Refining an antibody Fv against a Lactiplantibacillus sugar phosphate isomerase/epimerase family protein

Target sequence: MKIGINTAIYESQVQAGATQLECLKTLVTRFDVSAVEVRGEFFKPETRSAELLATTPIQVTIENQPNANGDLATFESDVAWVKSQKLSLGYTFDSGNWYWIDQQPEPAFAALKSAITVFHLKDIKDQTTVMLGQGATDWHSLLGQLSPEIPVFLEYNIAAADLSGQIDLVKQALS

Starting Fv: VH: QVQLQESGPGLVEPSGTLSLTCAVSGGSITSFHYYTWVRQTPGTGLEWIGEIDGDGNTNYNPSLKSRVTISVDKSKNQFSLKLSSVIAADTAAYYCARPALPSYYLAYWGQGTLVTVSS VL: DIQMTQSPSSLSASVGDRVSITCRASQNIILSLNWYQQKPGKAPKLLINAASNLQSGVPSRVSGSGSGTDFTLTISSLQSEDFATYYCQQLTADSSTFGQGTKVEIK

The two are predicted to dock like this:
Amino acid sequence: MKIGINTAIYESQVQAGATQLECLKTLVTRFDVSAVEVRGEFFKPETRSAELLATTPIQVTIENQPNANGDLATFESDVAWVKSQKLSLGYTFDSGNWYWIDQQPEPAFAALKSAITVFHLKDIKDQTTVMLGQGATDWHSLLGQLSPEIPVFLEYNIAAADLSGQIDLVKQALS
Amino acid sequence: QVQLQESGPGLVEPSGTLSLTCAVSGGSITSFHYYTWVRQTPGTGLEWIGEIDGDGNTNYNPSLKSRVTISVDKSKNQFSLKLSSVIAADTAAYYCARPALPSYYLAYWGQGTLVTVSS
Amino acid sequence: DIQMTQSPSSLSASVGDRVSITCRASQNIILSLNWYQQKPGKAPKLLINAASNLQSGVPSRVSGSGSGTDFTLTISSLQSEDFATYYCQQLTADSSTFGQGTKVEIK
Repeated sequence: MKIGINTAIYESQVQAGATQLECLKTLVTRFDVSAVEVRGEFFKPETRSAELLATTPIQVTIENQPNANGDLATFESDVAWVKSQKLSLGYTFDSGNWYWIDQQPEPAFAALKSAITVFHLKDIKDQTTVMLGQGATDWHSLLGQLSPEIPVFLEYNIAAADLSGQIDLVKQALS
Repeated sequence: QVQLQESGPGLVEPSGTLSLTCAVSGGSITSFHYYTWVRQTPGTGLEWIGEIDGDGNTNYNPSLKSRVTISVDKSKNQFSLKLSSVIAADTAAYYCARPALPSYYLAYWGQGTLVTVSS
Repeated sequence: DIQMTQSPSSLSASVGDRVSITCRASQNIILSLNWYQQKPGKAPKLLINAASNLQSGVPSRVSGSGSGTDFTLTISSLQSEDFATYYCQQLTADSSTFGQGTKVEIK
């Protein structure tokens, strides 16, 4: 399970993580982001970490995992439980993780789209992450149905020469 | 974007039943959201009445629970409030609302409708 | 059955003033506290969720703080659009309670 931390929500609950708490406060203070999922490796000074937006709160989410815990029925049950407790947890939809458990992102999106708070974008061919447009995912249609306030993260390896083109494809699908 | 609009009679006789409907547009009623009723008087301010999800699960304000019924009609994309045995103190502006995820704060509000309980 | 006590019930202030509004819960609610602004004839508008998370489009002069039982909304330099009534709200899994409200008026 990938876990991000909203500093205001978890400040009193983080007991052993003084270093992680200071890192989160630094991140919120220094970087301009709309949303981020938080693990230790996300705070490295690489370009990904540096793209956080100023004043944007860090949200905590649960994500469909590429294993038995992330199958659609289990993820729906987790979403329903979080709702029943009114926990301040968001839901990250990863379009690529479904293929590792013999499920498809398109029917999963149809079932979950009104609950999604963060979207992780991948395109997949033969259980391999590929550039957008080279795989089996109908990502253009999924992004076109996504509410405009939902942040989209490109969660795959992109060569520097391809980055601008991949971002432009996503922007066009979101517009 | 999601929009909410209250409707119903603005005048109710004492000991009668207050009945309001909230029409939801710009999004479907789902089991992922709670749909909420709140009322307001100058003397008491905002008062949470209760909520319902798309599957019909409800939570009610304990002080009103014996008189409140909230229901949902997904085919009409509407949810409704009934408050029985009304008295003058039930005179208020009534709002329907829906929380935003993930925080369940009330982000989407109707414009409100005044209901007067008058003999 | 959580009571929310909000103070003051009203205050008078001038443009440029710093104001603070407090909200006290009868039980520990950790960070489950929201702040709303309401202008006459309008529905309430969310300003802050989870005690201190500022909503999009809310000016940075508005801030929230506190945890547990004591919470504060602060407006660091009042503007003309800030004259309104403010409500705190607590939220549990099965219920919600609003504070009594604080009316901020032009002096």

The antibody meets the target around Lys83 and Lys86, with neighbouring contacts at Val79, Leu89, Gly90 and Ala115. Numbering runs sequentially along each chain rather than by an antibody scheme. All structures and binding changes here are computed, not measured. Each round modifies the reference, the best design so far, initially the starting Fv.

Problem: Heavy-chain Ser31 hydrogen-bonds through its backbone to target Lys83, and heavy-chain Ser103 grazes target Ser88. What comes of glycine in place of Ser31 and threonine in place of Ser103?

Solution: The prediction is about level, so the reference stays. The Lys83 bond goes, perhaps offset by new contacts, including a hydrogen bond from heavy-chain Thr30 to target Ser114.

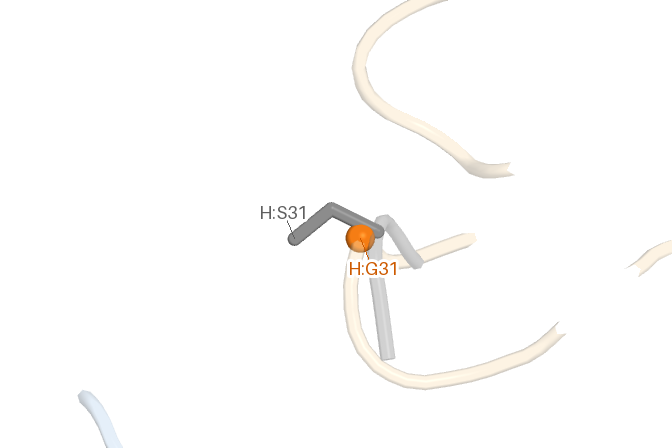
Glycine in place of heavy-chain Ser31, old residue gray and new orange, with no target residue (blue in close-ups) near enough to draw. These views use one predicted model apiece and draw its polar contacts as dashes; the text counts only contacts that most of the models share.

Problem: Heavy-chain Tyr34 and Tyr104 both lie against target Lys83 and Lys86. Can histidine and phenylalanine, respectively, take their places?

Solution: Predicted affinity falls sharply, and no reliable pose emerges. The tyrosines may cradle the long lysine side chains, but this round cannot separate their roles.

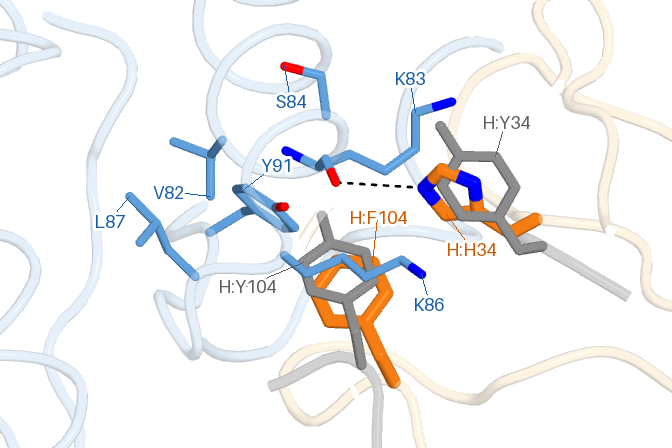
Heavy-chain His34 and Phe104 substitutions, with target Lys83, Lys86 and Tyr91.

Problem: Heavy-chain Phe32 rests on target Val79 and Ala115, while its neighbour His33 brushes target Lys83 and Ser114. How do glutamate in place of Phe32 and methionine in place of His33 fare?

Solution: The pair ranks lower. In a shifted pose, Glu32 keeps Val79 and hydrogen-bonds to Ser114 but leaves Ala115, while Met33 finds no lasting partner. A charge may suit this nonpolar patch poorly.

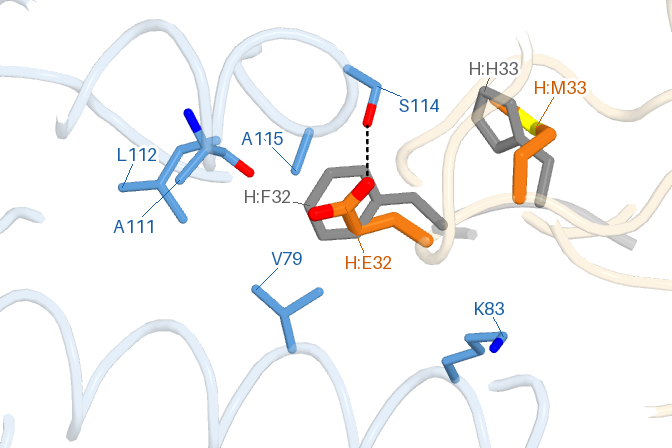
Heavy-chain Glu32 and Met33 substitutions, with target Val79, Ser114 and Ala115.

Problem: What about tyrosine in place of heavy-chain Phe32, on the same target Val79 and Ala115?

Solution: Predicted affinity is essentially unchanged, and the substitution is set aside. Tyr32 keeps that packing, reaches target Leu112, and hydrogen-bonds to target Glu76 and the Ala111 backbone. These bonds may only repay the cost of taking the hydroxyl out of water.

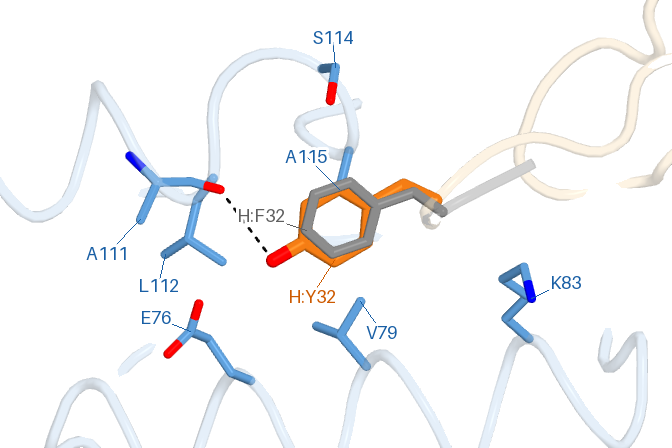
Tyrosine in place of heavy-chain Phe32, with target Glu76, Val79 and Ala111.

Problem: Heavy-chain Pro102 sits against target Leu89 and Gly90, and light-chain Leu31 has no consistent contact. What follows from serine in place of Pro102 and valine in place of Leu31?

Solution: This is a poorer predicted binder. The pose moves and Val31 meets target Ala54, but Ser102 only skims the surface. Proline's rigid ring probably fits more snugly.

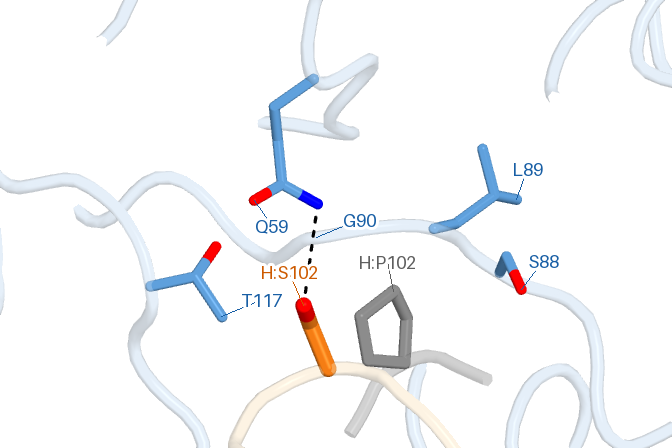
Serine in place of heavy-chain Pro102, with target Leu89 and Gly90.

Problem: Heavy-chain Glu51 forms a salt bridge with target Lys86, and heavy-chain Tyr104 contacts both lysines. What happens with arginine in place of each?

Solution: The design comes out far behind in the prediction, without a dependable pose. Positive charges facing the lysines probably bring repulsion.

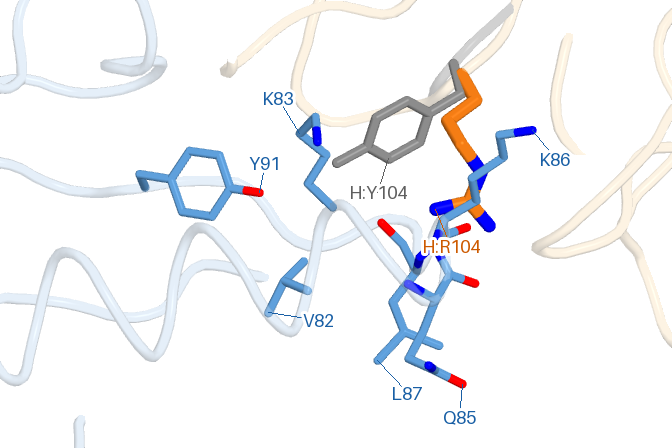
Arginine in place of heavy-chain Tyr104, laid onto the reference pose, with target Lys83 and Lys86.

Problem: Heavy-chain Asp53 forms a salt bridge with target Lys83. What does tryptophan do in its place?

Solution: It is predicted to destabilize the complex greatly, and its placement is uncertain. Lost charge pairing is a likely cause, possibly compounded by bulk.

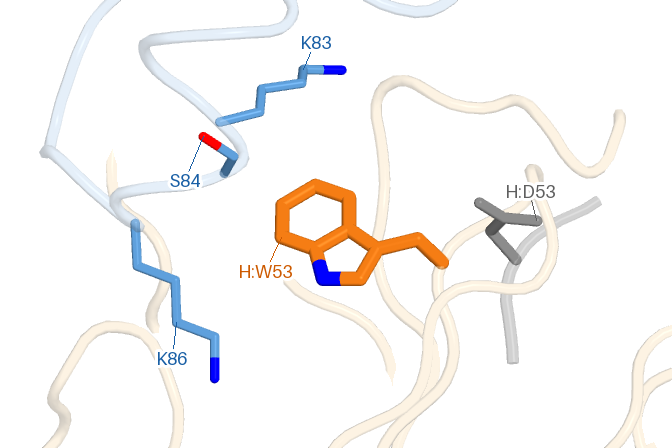
Tryptophan in place of heavy-chain Asp53, with target Lys83, Ser84 and Lys86.

Problem: Light-chain Ala93 touches target Gln85 and hydrogen-bonds through its backbone to target Lys86. How does threonine fare there, with methionine in place of the lysine-packing heavy-chain Tyr104?

Solution: The variant ranks far lower, with no trustworthy pose. Either losing the aromatic ring or crowding from branched threonine could be responsible.

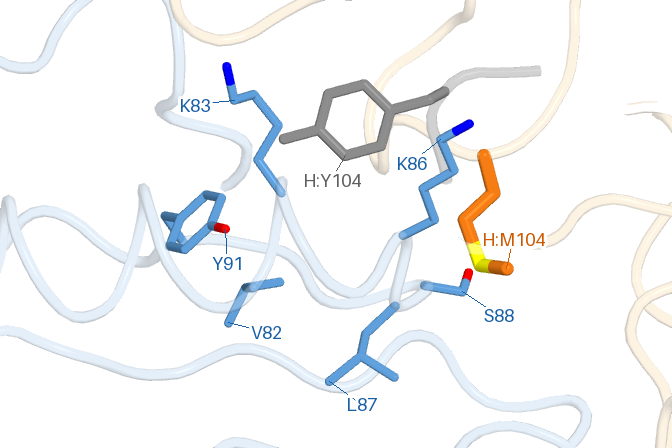
Methionine in place of heavy-chain Tyr104, with target Lys83 and Lys86.

Problem: What does histidine in place of heavy-chain Tyr34, against target Lys83 and Lys86, do by itself?

Solution: Predicted affinity falls steeply, and no pose is convincing. This substitution alone could account for the second round's loss. The smaller, more polar ring probably supports the lysines less well.

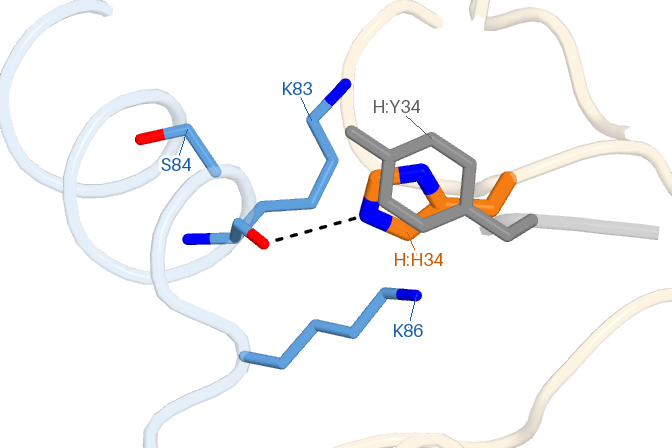
Histidine in place of heavy-chain Tyr34, with target Lys83 and Lys86.

Problem: Heavy-chain Leu101 leans on target Ala115. How does valine compare in its place?

Solution: It comes out behind in the prediction. Val101 merely grazes target Thr117 and seems too short to reach Ala115.

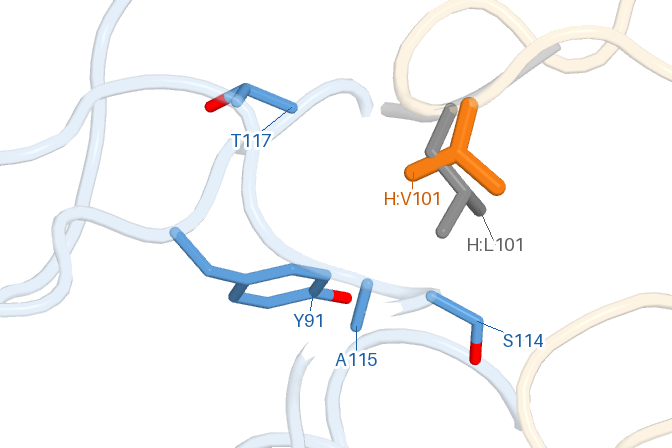
Valine in place of heavy-chain Leu101, with target Ala115 and Thr117.

Problem: Heavy-chain Asp53 pairs with target Lys83, and light-chain Thr92 brushes target Lys86. What results from serine in place of each?

Solution: The result is a much poorer predicted binder with no reliable pose. Thr92 may matter, but losses with both small and large replacements for Asp53 point to its charge.

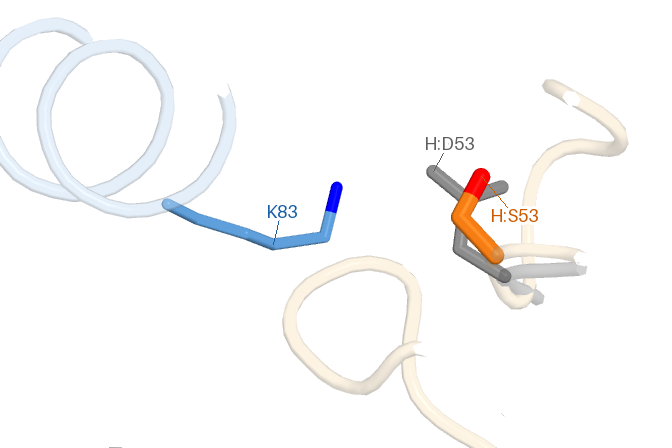
Serine in place of heavy-chain Asp53, laid onto the reference pose, with target Lys83.

Problem: Light-chain Ser32 has no regular partner, while heavy-chain Phe32 covers target Val79 and Ala115. What about arginine in place of the serine and tyrosine in place of the phenylalanine?

Solution: Predicted affinity rises, and both substitutions enter the reference. The tyrosine again bonds to target Glu76 and Ala111, and the arginine hydrogen-bonds to the target backbone at Gln85 and Lys86. Since tyrosine alone is neutral, arginine's long reach probably supplies the gain, though it may need the tyrosine.

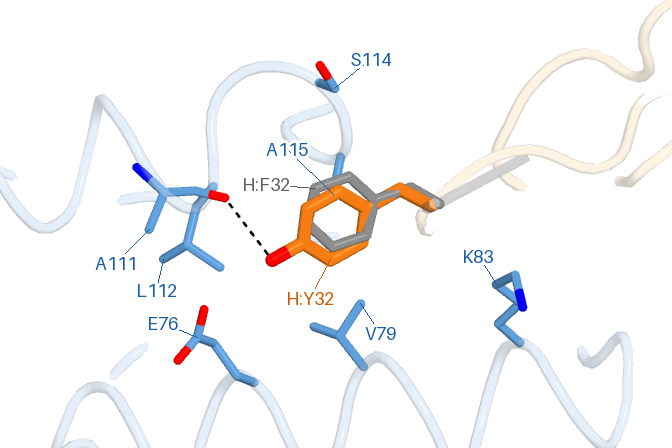
Tyrosine in place of heavy-chain Phe32, with target Glu76, Ala111 and Ala115.

Problem: Heavy-chain His33 now hydrogen-bonds to the backbone of target Ser114, while heavy-chain Pro99 makes no persistent contact. How do glycine in place of His33 and asparagine in place of Pro99 fare?

Solution: They rank far lower, leaving the pose uncertain. Glycine cannot make histidine's side-chain interactions, and either substitution could loosen its loop.

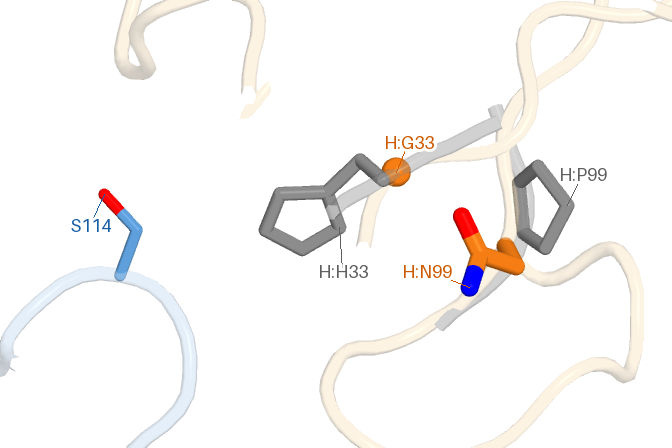
Heavy-chain Gly33 and Asn99 substitutions, laid onto the reference pose, with target Ser114.

Problem: What about arginine in place of heavy-chain His33, the partner of target Ser114, with threonine in place of heavy-chain Ser103, which skims target Ser88?

Solution: The pair is predicted to destabilize the complex strongly. Thr103 settles against Ser88, but Arg33 loses the Ser114 bond. Heavy-chain Tyr32 also loses target Ala111, and light-chain Ala93 leaves target Gln85. Arginine is the likelier cause, since the first round tolerates Thr103.

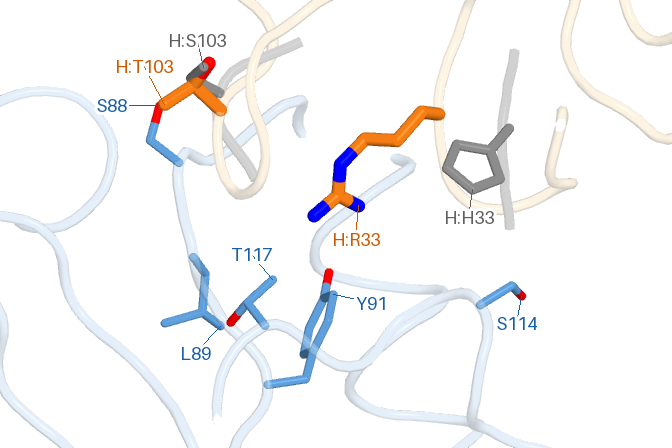
Heavy-chain Arg33 and Thr103 substitutions, with target Ser88, Tyr91 and Ser114.

Problem: Light-chain Ser52 lacks a steady contact, and light-chain Ser95 grazes target Lys86. What follows from leucine in place of Ser52 and glycine in place of Ser95?

Solution: Predicted affinity falls. Contacts at both positions are unchanged, and light-chain Thr92 gains a backbone hydrogen bond to Lys86, so the contacts do not explain the loss.

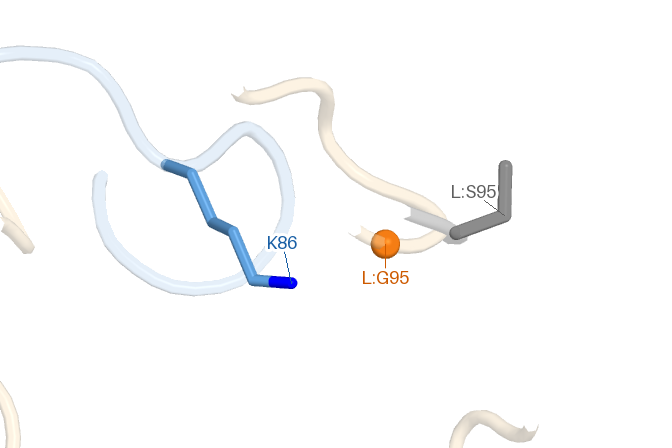
Glycine in place of light-chain Ser95, with target Lys86.

Problem: Light-chain Ile30 rests on target Thr55. What does tyrosine do in its place?

Solution: The ranking holds about even, and Ile30 stays. Tyr30 lies on target Ala54 instead, apparently an equal trade.

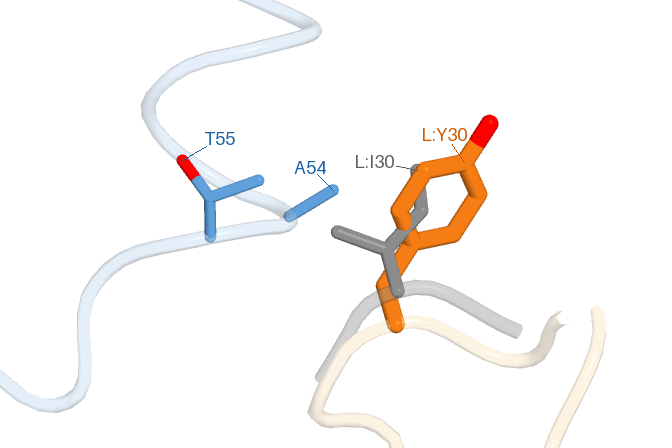
Tyrosine in place of light-chain Ile30, with target Ala54 and Thr55.

Problem: Heavy-chain Ser103 lightly touches target Ser88. How does glycine fare in its place?

Solution: It gives a better predicted binder, which becomes the reference. Gly103 only brushes target Lys86, Leu87 and Ser88, which hardly explains the gain. Removing the side chain may let the loop settle more comfortably.

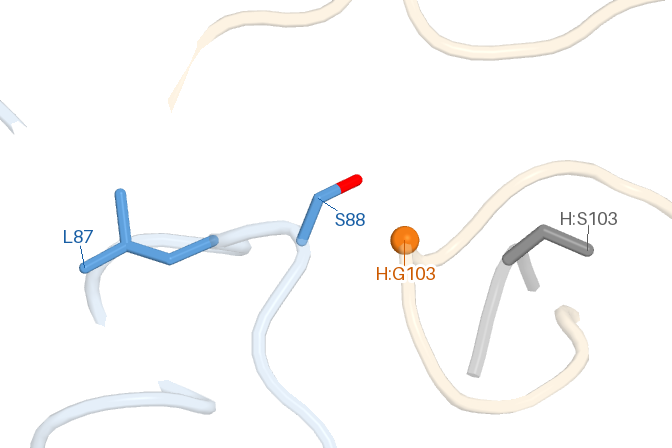
Glycine in place of heavy-chain Ser103, with target Leu87 and Ser88.

The best design overall carries heavy-chain Tyr32 and Gly103 with light-chain Arg32. It ranks higher than the start, and its modelled interface is moderately confident.

Final Fv: VH: QVQLQESGPGLVEPSGTLSLTCAVSGGSITSYHYYTWVRQTPGTGLEWIGEIDGDGNTNYNPSLKSRVTISVDKSKNQFSLKLSSVIAADTAAYYCARPALPGYYLAYWGQGTLVTVSS VL: DIQMTQSPSSLSASVGDRVSITCRASQNIILRLNWYQQKPGKAPKLLINAASNLQSGVPSRVSGSGSGTDFTLTISSLQSEDFATYYCQQLTADSSTFGQGTKVEIK

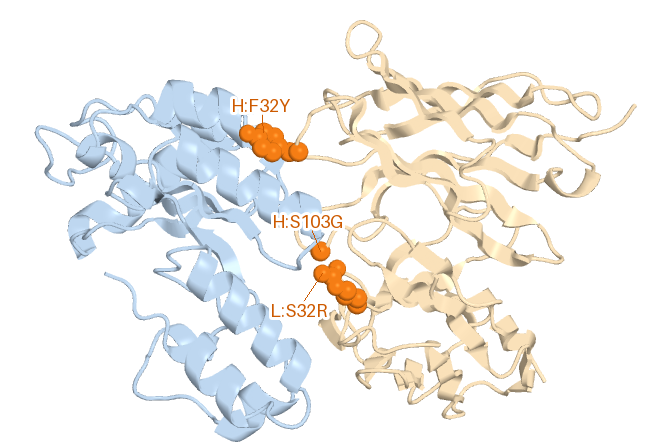
The final complex, target pale blue and antibody pale orange, with substituted side chains as orange spheres.

The predictions favor a binder built around target Lys83 and Lys86, with acidic heavy-chain Asp53 and Glu51 pairing with their charges and aromatic heavy-chain Tyr34 and Tyr104 alongside. Glu51 and Tyr104 are changed only in combinations, so their roles are less certain.

Elsewhere on the heavy chain, the predictions favor an aromatic ring at position 32 over target Val79, leucine's reach at 101 and glycine at 103, and probably His33 and Pro102 left intact. On the light chain, they favor arginine at 32 reaching the target backbone, at least alongside heavy-chain Tyr32. They argue against removing the acids or facing the lysines with positive charge, shrinking the packing residues, and assuming that extra hydrogen bonds must raise predicted affinity.